# Shaping a nanobody against a goby S100-Z-like protein

Let's begin with a glutamine. It sits in a loop of our target, an S100-Z-like protein from the goby family, and the backbone of our starting nanobody forms hydrogen bonds to it. Every structure today is a prediction, and every verdict on binding is computed from those structures, with nothing measured.

The target: MPKLAQGMATIKQVFDEYAKGDNQLSKAELSELLRKEFGMEPGQNAAADKMFNALDQDKSNSIDFKEFVTFVASLTLILNE

The starting nanobody: QVQLQESGGGLVQAGGSLRLSCAASEHLDDIFALGWFRQAPGKEREFVAAIHLLLDPTYYADSVKGRFTISRDNAKRTQYLQMSSLKPEDTAVYYCAASSSLLGVRVEEKYDYWGQGTQVTVSS

Numbering runs sequentially along each chain, with no antibody scheme. Our glutamine is the target's Q44, held by L28 and I31 of the binder's CDR1. CDR2 lies against the target's F38, M40, I78 and L79, while CDR3 also reaches I78. A script picks the substitutions, always applying them to the binder in the best design so far.

## Round 1: L102W and G104N

In CDR3, L102 rests against the target's I78, and the backbone of G104 hydrogen-bonds to its E81. Scoring places the variant far below the starting design in predicted binding. No reliable pose emerges. Both substitutions add bulk, but we cannot tell whether either alone is responsible.

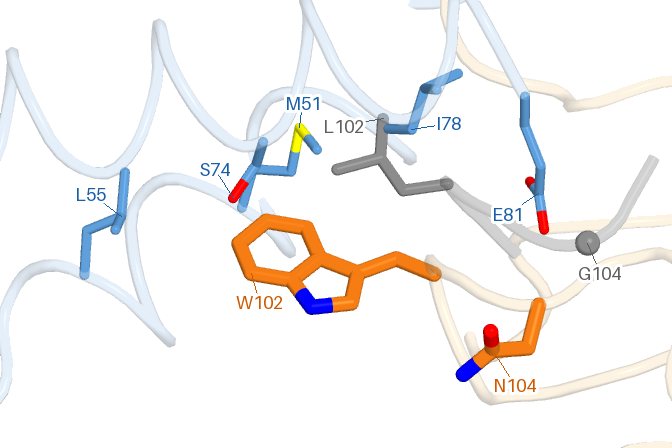
L102W and G104N beside target M51, L55, S74, I78 and E81, with old side chains gray, new ones orange and target residues blue. The close-ups each come from a single predicted structure, whose polar contacts are dashed; the description keeps to bonds found in a majority of the models.

## Round 2: D30Y and L103Y

D30 in CDR1 only grazes the target's Q44, A46 and A47, while L103 in CDR3 leans on its L77 and I78. After these substitutions, we expect a large loss in affinity. The model finds no convincing placement, perhaps because one or both rings lack room.

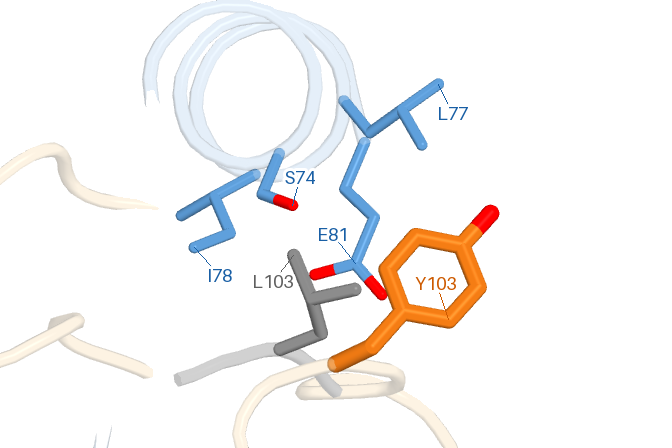
L103Y beside target S74, L77, I78 and E81.

## Round 3: D29N

D29 in CDR1 touches the target's Q44 and A46 and makes backbone-to-backbone hydrogen bonds with A46 and A47. The predicted interaction is essentially unaffected, so we keep the aspartate. Asparagine preserves those bonds and adds one to the target's N45. Elsewhere, binder S100 gains a bond to target K50, while binder P57 leaves target L79. The charge here seems dispensable.

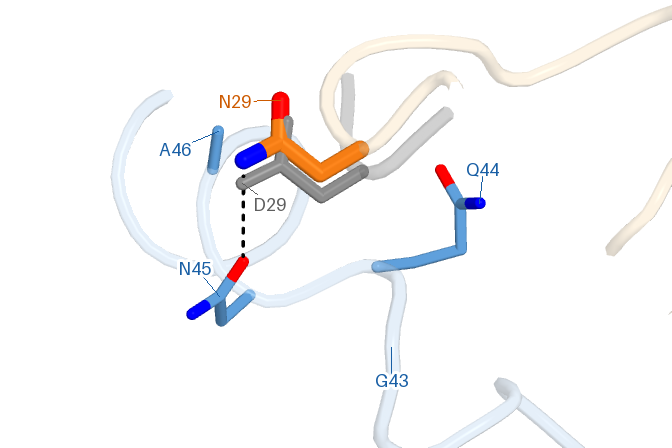
D29N beside target G43, Q44, N45 and A46.

## Round 4: G104N

Now take G104 alone, with its backbone bond to the target's E81. The binder is predicted to stick about as well as before, and glycine stays. The bond survives, as a backbone contact can. Round 1's loss therefore seems to involve L102W, alone or in combination.

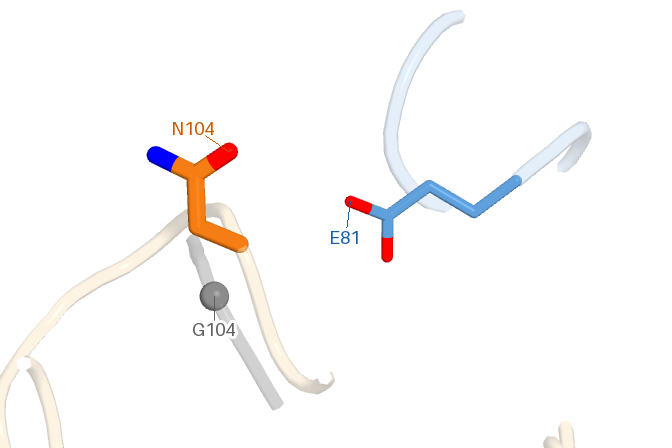
G104N beside target E81.

## Round 5: H27Y

H27 in CDR1 lies on the target's G43 and hydrogen-bonds to its backbone. Our computed verdict is that tyrosine makes the nanobody bind better, and this becomes the best design so far. Y27 still covers G43, but also contacts the target's Q44 and hydrogen-bonds to both E41 and Q44. Its longer, hydroxyl-tipped side chain probably spans this polar loop better.

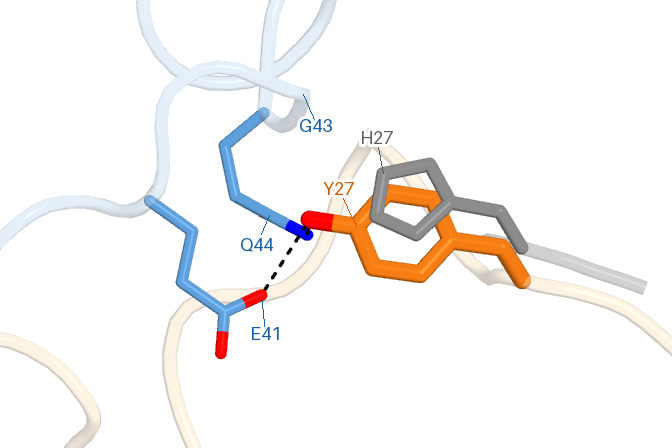
H27Y beside target E41, G43 and Q44.

## Round 6: P57I

P57 in CDR2 sits against the target's L79. Scoring puts the isoleucine variant's predicted binding far below the best design so far, and no dependable pose remains. Isoleucine is amply hydrophobic, so proline's contribution may be the shape it imposes on the loop.

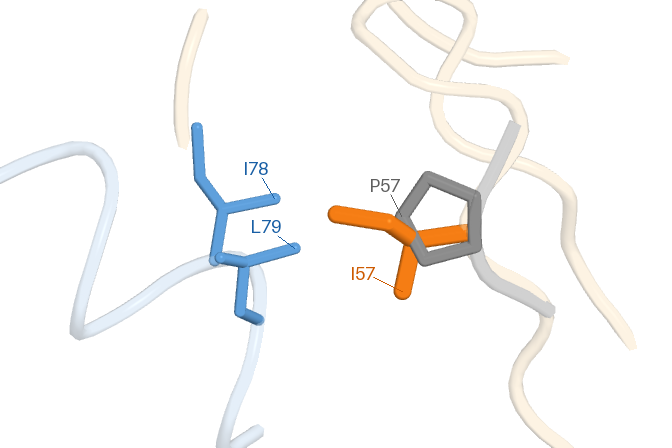
P57I, laid onto the earlier design's pose, beside target I78 and L79.

## Round 7: L102W and V107P

L102 now touches the target's M51 and I78, while V107, also in CDR3, has no lasting contact. After these substitutions, the binder shows a predicted gain in affinity, and we carry both forward.

W102 lies across the target's K50, M51 and A54, a nonpolar surface once you include the lysine's carbon chain. Binder F32 also gains target M40, and binder L54 gains target L75. P107 stays off the interface but might stiffen the loop. Notice that tryptophan fares differently than in round 1. Its surroundings may matter, and we cannot split the credit.

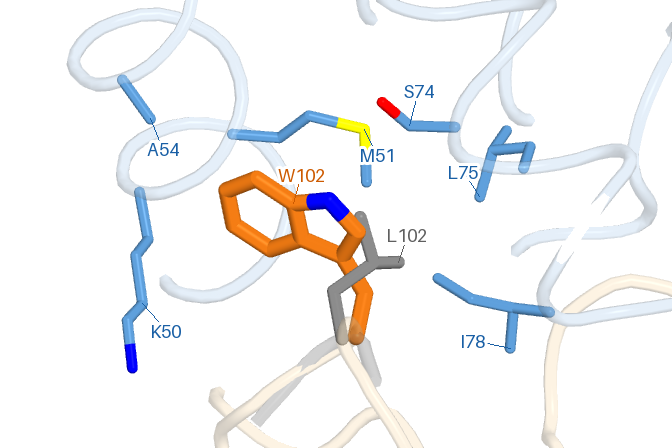
L102W beside target K50, M51, A54, S74, L75 and I78.

## Round 8: Y27H and L55F

Y27 bonds to the target's E41 and Q44, while L55 in CDR2 meets its F38 through both packing and a backbone bond. The predicted interaction suffers badly, and no trustworthy pose is found. Undoing round 5 probably costs something, and phenylalanine may add crowding.

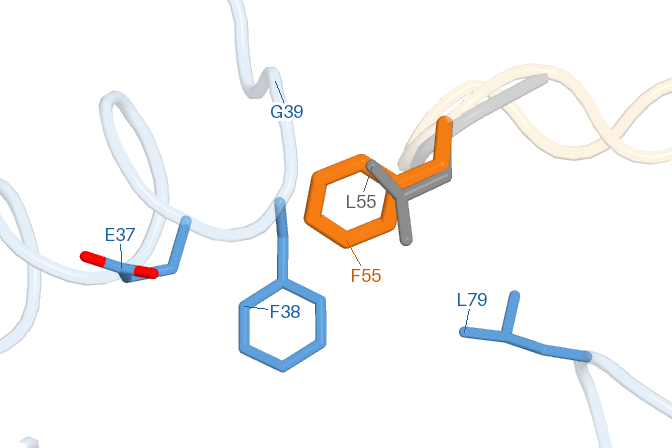
L55F, laid onto the earlier design's pose, beside target E37, F38, G39 and L79.

## Round 9: D29V and Y59F

D29 makes its backbone bonds to the target's A46 and A47. Y59 in CDR2 bonds to the backbone of target I78 and rests on E81. This variant is predicted to stick far worse than the best design so far. V29 keeps its backbone bonds. F59 touches the target's L79 and E81 but lacks the hydroxyl to bond to I78, and binder Y27 loses target E41. Either loss could contribute.

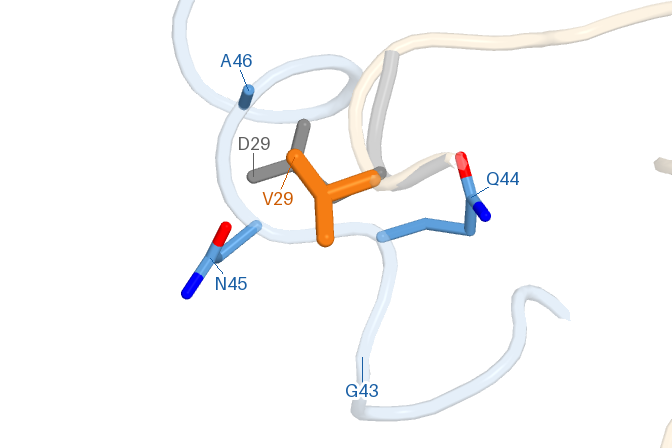
D29V beside target G43, Q44, N45 and A46.

## Round 10: Y27N

Back to Y27, lying over the target's G43 and bonded to E41 and Q44. The computed verdict is that asparagine makes the nanobody bind far worse, with no credible pose. Polarity alone seems insufficient without the ring's reach and surface.

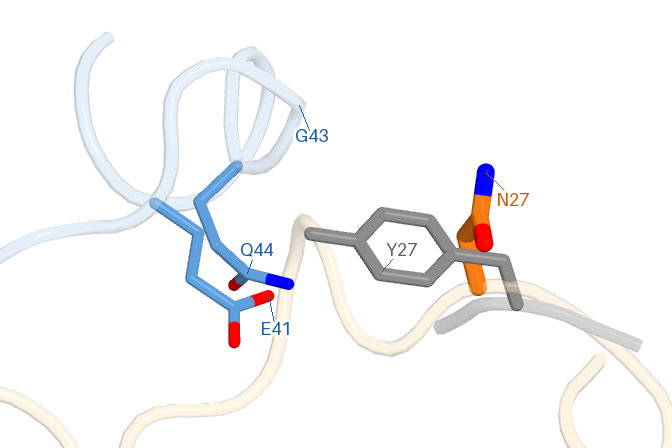
Y27N, laid onto the earlier design's pose, beside target E41, G43 and Q44.

## Round 11: Y27N and D30N

The same Y27 substitution now comes with one at D30, which only skims the target's Q44, A46 and A47. Scoring places predicted binding below the best design so far. N27 merely brushes the target's G43, while binder D29 and N30 settle against target A46. That packing may explain why the loss is milder than in round 10.

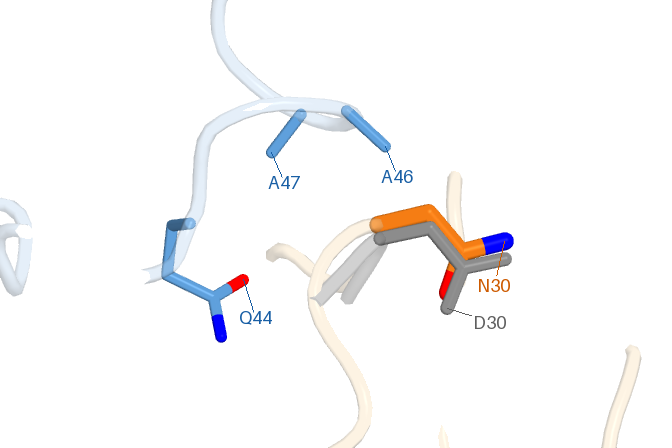
D30N beside target Q44, A46 and A47.

## Round 12: D30F and W102L

D30 sits at the interface's edge, and W102 covers the target's K50, M51 and A54. After these substitutions, predicted affinity falls sharply and the pose is unresolved. Both variants with a ring at binder position 30 fare poorly, but each carries another substitution.

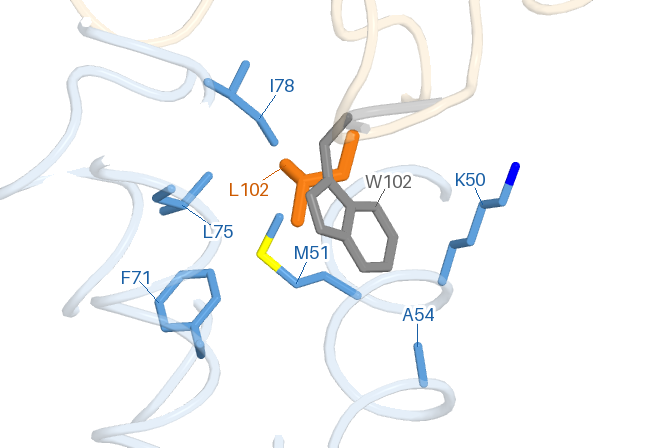
W102L, laid onto the earlier design's pose, beside target K50, M51, A54, F71, L75 and I78.

## Round 13: Y59L

Y59 bonds to the backbone of the target's I78 and contacts E81. With leucine, the predicted interaction suffers. L59 still touches E81 but cannot make the bond, and small gains elsewhere do not compensate. Together with round 9, this suggests the hydroxyl matters.

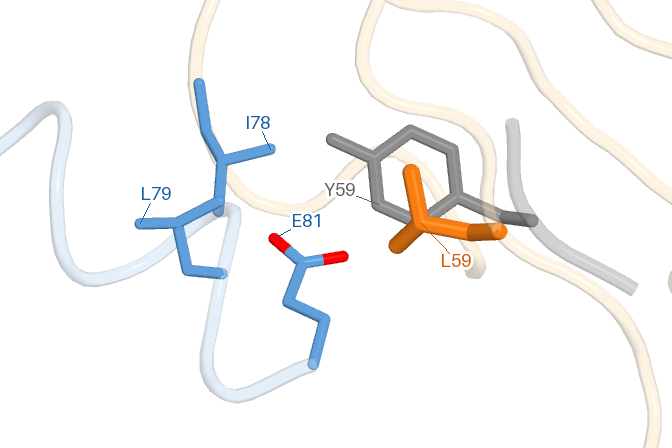
Y59L beside target I78, L79 and E81.

## Round 14: D29I and S100E

D29 bonds to the backbone of the target's A46 and A47, and S100 in CDR3 hydrogen-bonds to its K50. The variant is expected to stick far worse. E100 does form a salt bridge with K50, but I29 loses the A46 bond, and binder Y27 and L28 lose their bonds to the target's loop. As with valine, early branching at position 29 may disturb CDR1, though neither is tested alone.

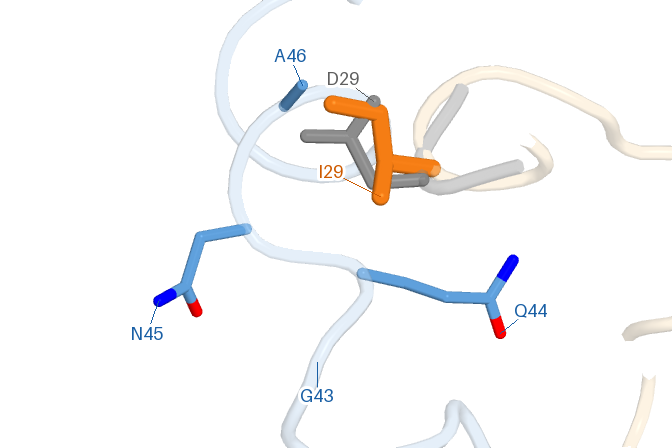
D29I beside target G43, Q44, N45 and A46.

## Round 15: L54I and S100R

L54 in CDR2 nestles among the target's F38, M40 and L75, while S100 holds its K50. The computed verdict is much weaker binding, with no firm pose. Arginine may repel the lysine, and isoleucine may fit differently. We cannot separate the two.

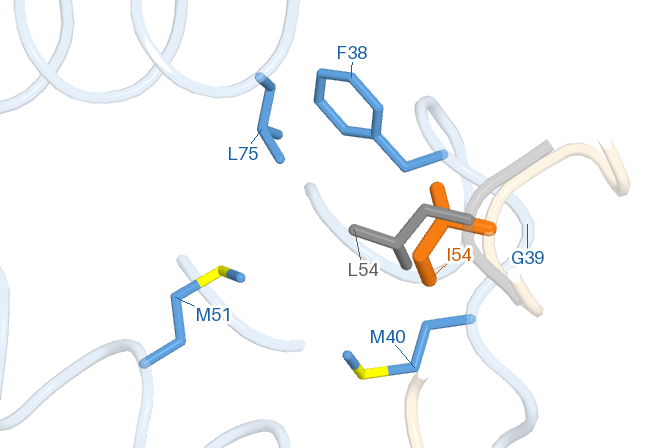
L54I, laid onto the earlier design's pose, beside target F38, G39, M40, M51 and L75.

## Round 16: L55I and W102L

L55 holds the target's F38, and W102 spans its K50, M51 and A54. Scoring puts predicted binding far below the best design so far. I55 keeps F38 and adds target L79, but L102 abandons the tryptophan's patch for target L75. Binder F32 loses target M40, and binder S100 loses its bond to K50. The smaller residue at 102 is the likelier cause.

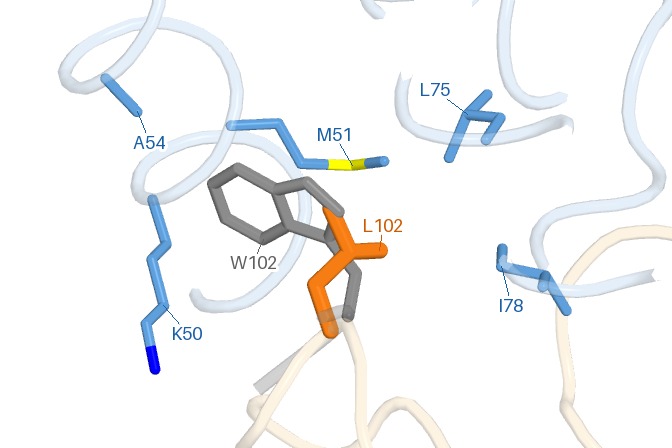
W102L beside target K50, M51, A54, L75 and I78.

## Round 17: L54I and W102L

L54 contacts the target's F38, M40 and L75, with W102 again on K50, M51 and A54. After these substitutions, we predict a large loss in affinity. I54 trades M40 for M51, and L102 moves to the target's I78. The same F32 and S100 contacts vanish as in round 16, which points toward the shared loss of tryptophan without isolating it.

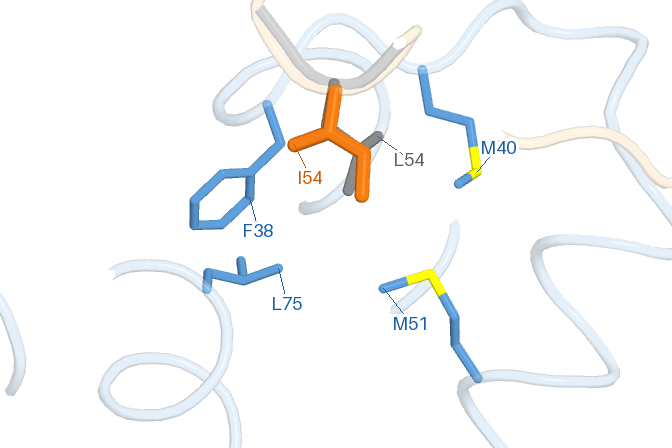
L54I beside target F38, M40, M51 and L75.

## What this target wants

The best design overall comes from round 7 and carries H27Y, L102W and V107P. Its predicted binding is far better than the start's, with moderate confidence in the interface.

Its sequence: QVQLQESGGGLVQAGGSLRLSCAASEYLDDIFALGWFRQAPGKEREFVAAIHLLLDPTYYADSVKGRFTISRDNAKRTQYLQMSSLKPEDTAVYYCAASSSWLGVRPEEKYDYWGQGTQVTVSS

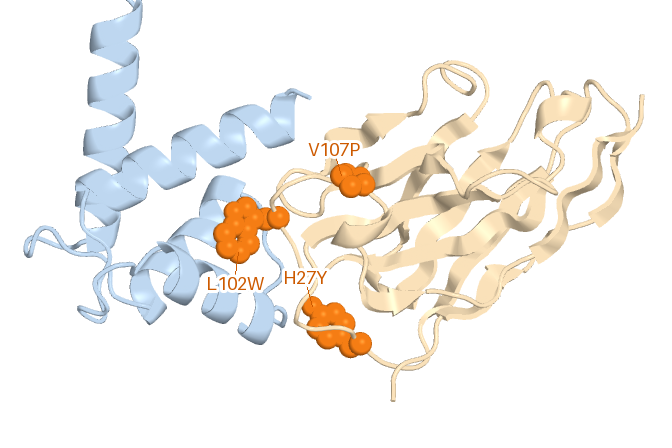
The whole final complex, with the target pale blue, the binder pale orange and side chains differing from the start as orange spheres.

At the target's E41–Q44 loop, the predictions favor a long aromatic that can hydrogen-bond, the binder's Y27. Around it, the backbone of binder L28, D29 and I31 holds target Q44, A46 and A47, while framework R72 and N74 engage target E41.

On the nonpolar surface, they favor binder W102, accompanied by P107, over target K50, M51 and A54. Binder F32, L54, L55 and L103 supply hydrophobic packing around target F38, M40, L75 and I78. They also favor keeping P57 against target L79, Y59's hydroxyl at the backbone of target I78, and a small polar S100 beside target K50.

The clearest things to avoid are asparagine at binder position 27, isoleucine at 57 and leucine at 59. On evidence from paired substitutions only, the predictions also discourage leucine at 102, rings at 30, valine or isoleucine at 29, and charges at 100.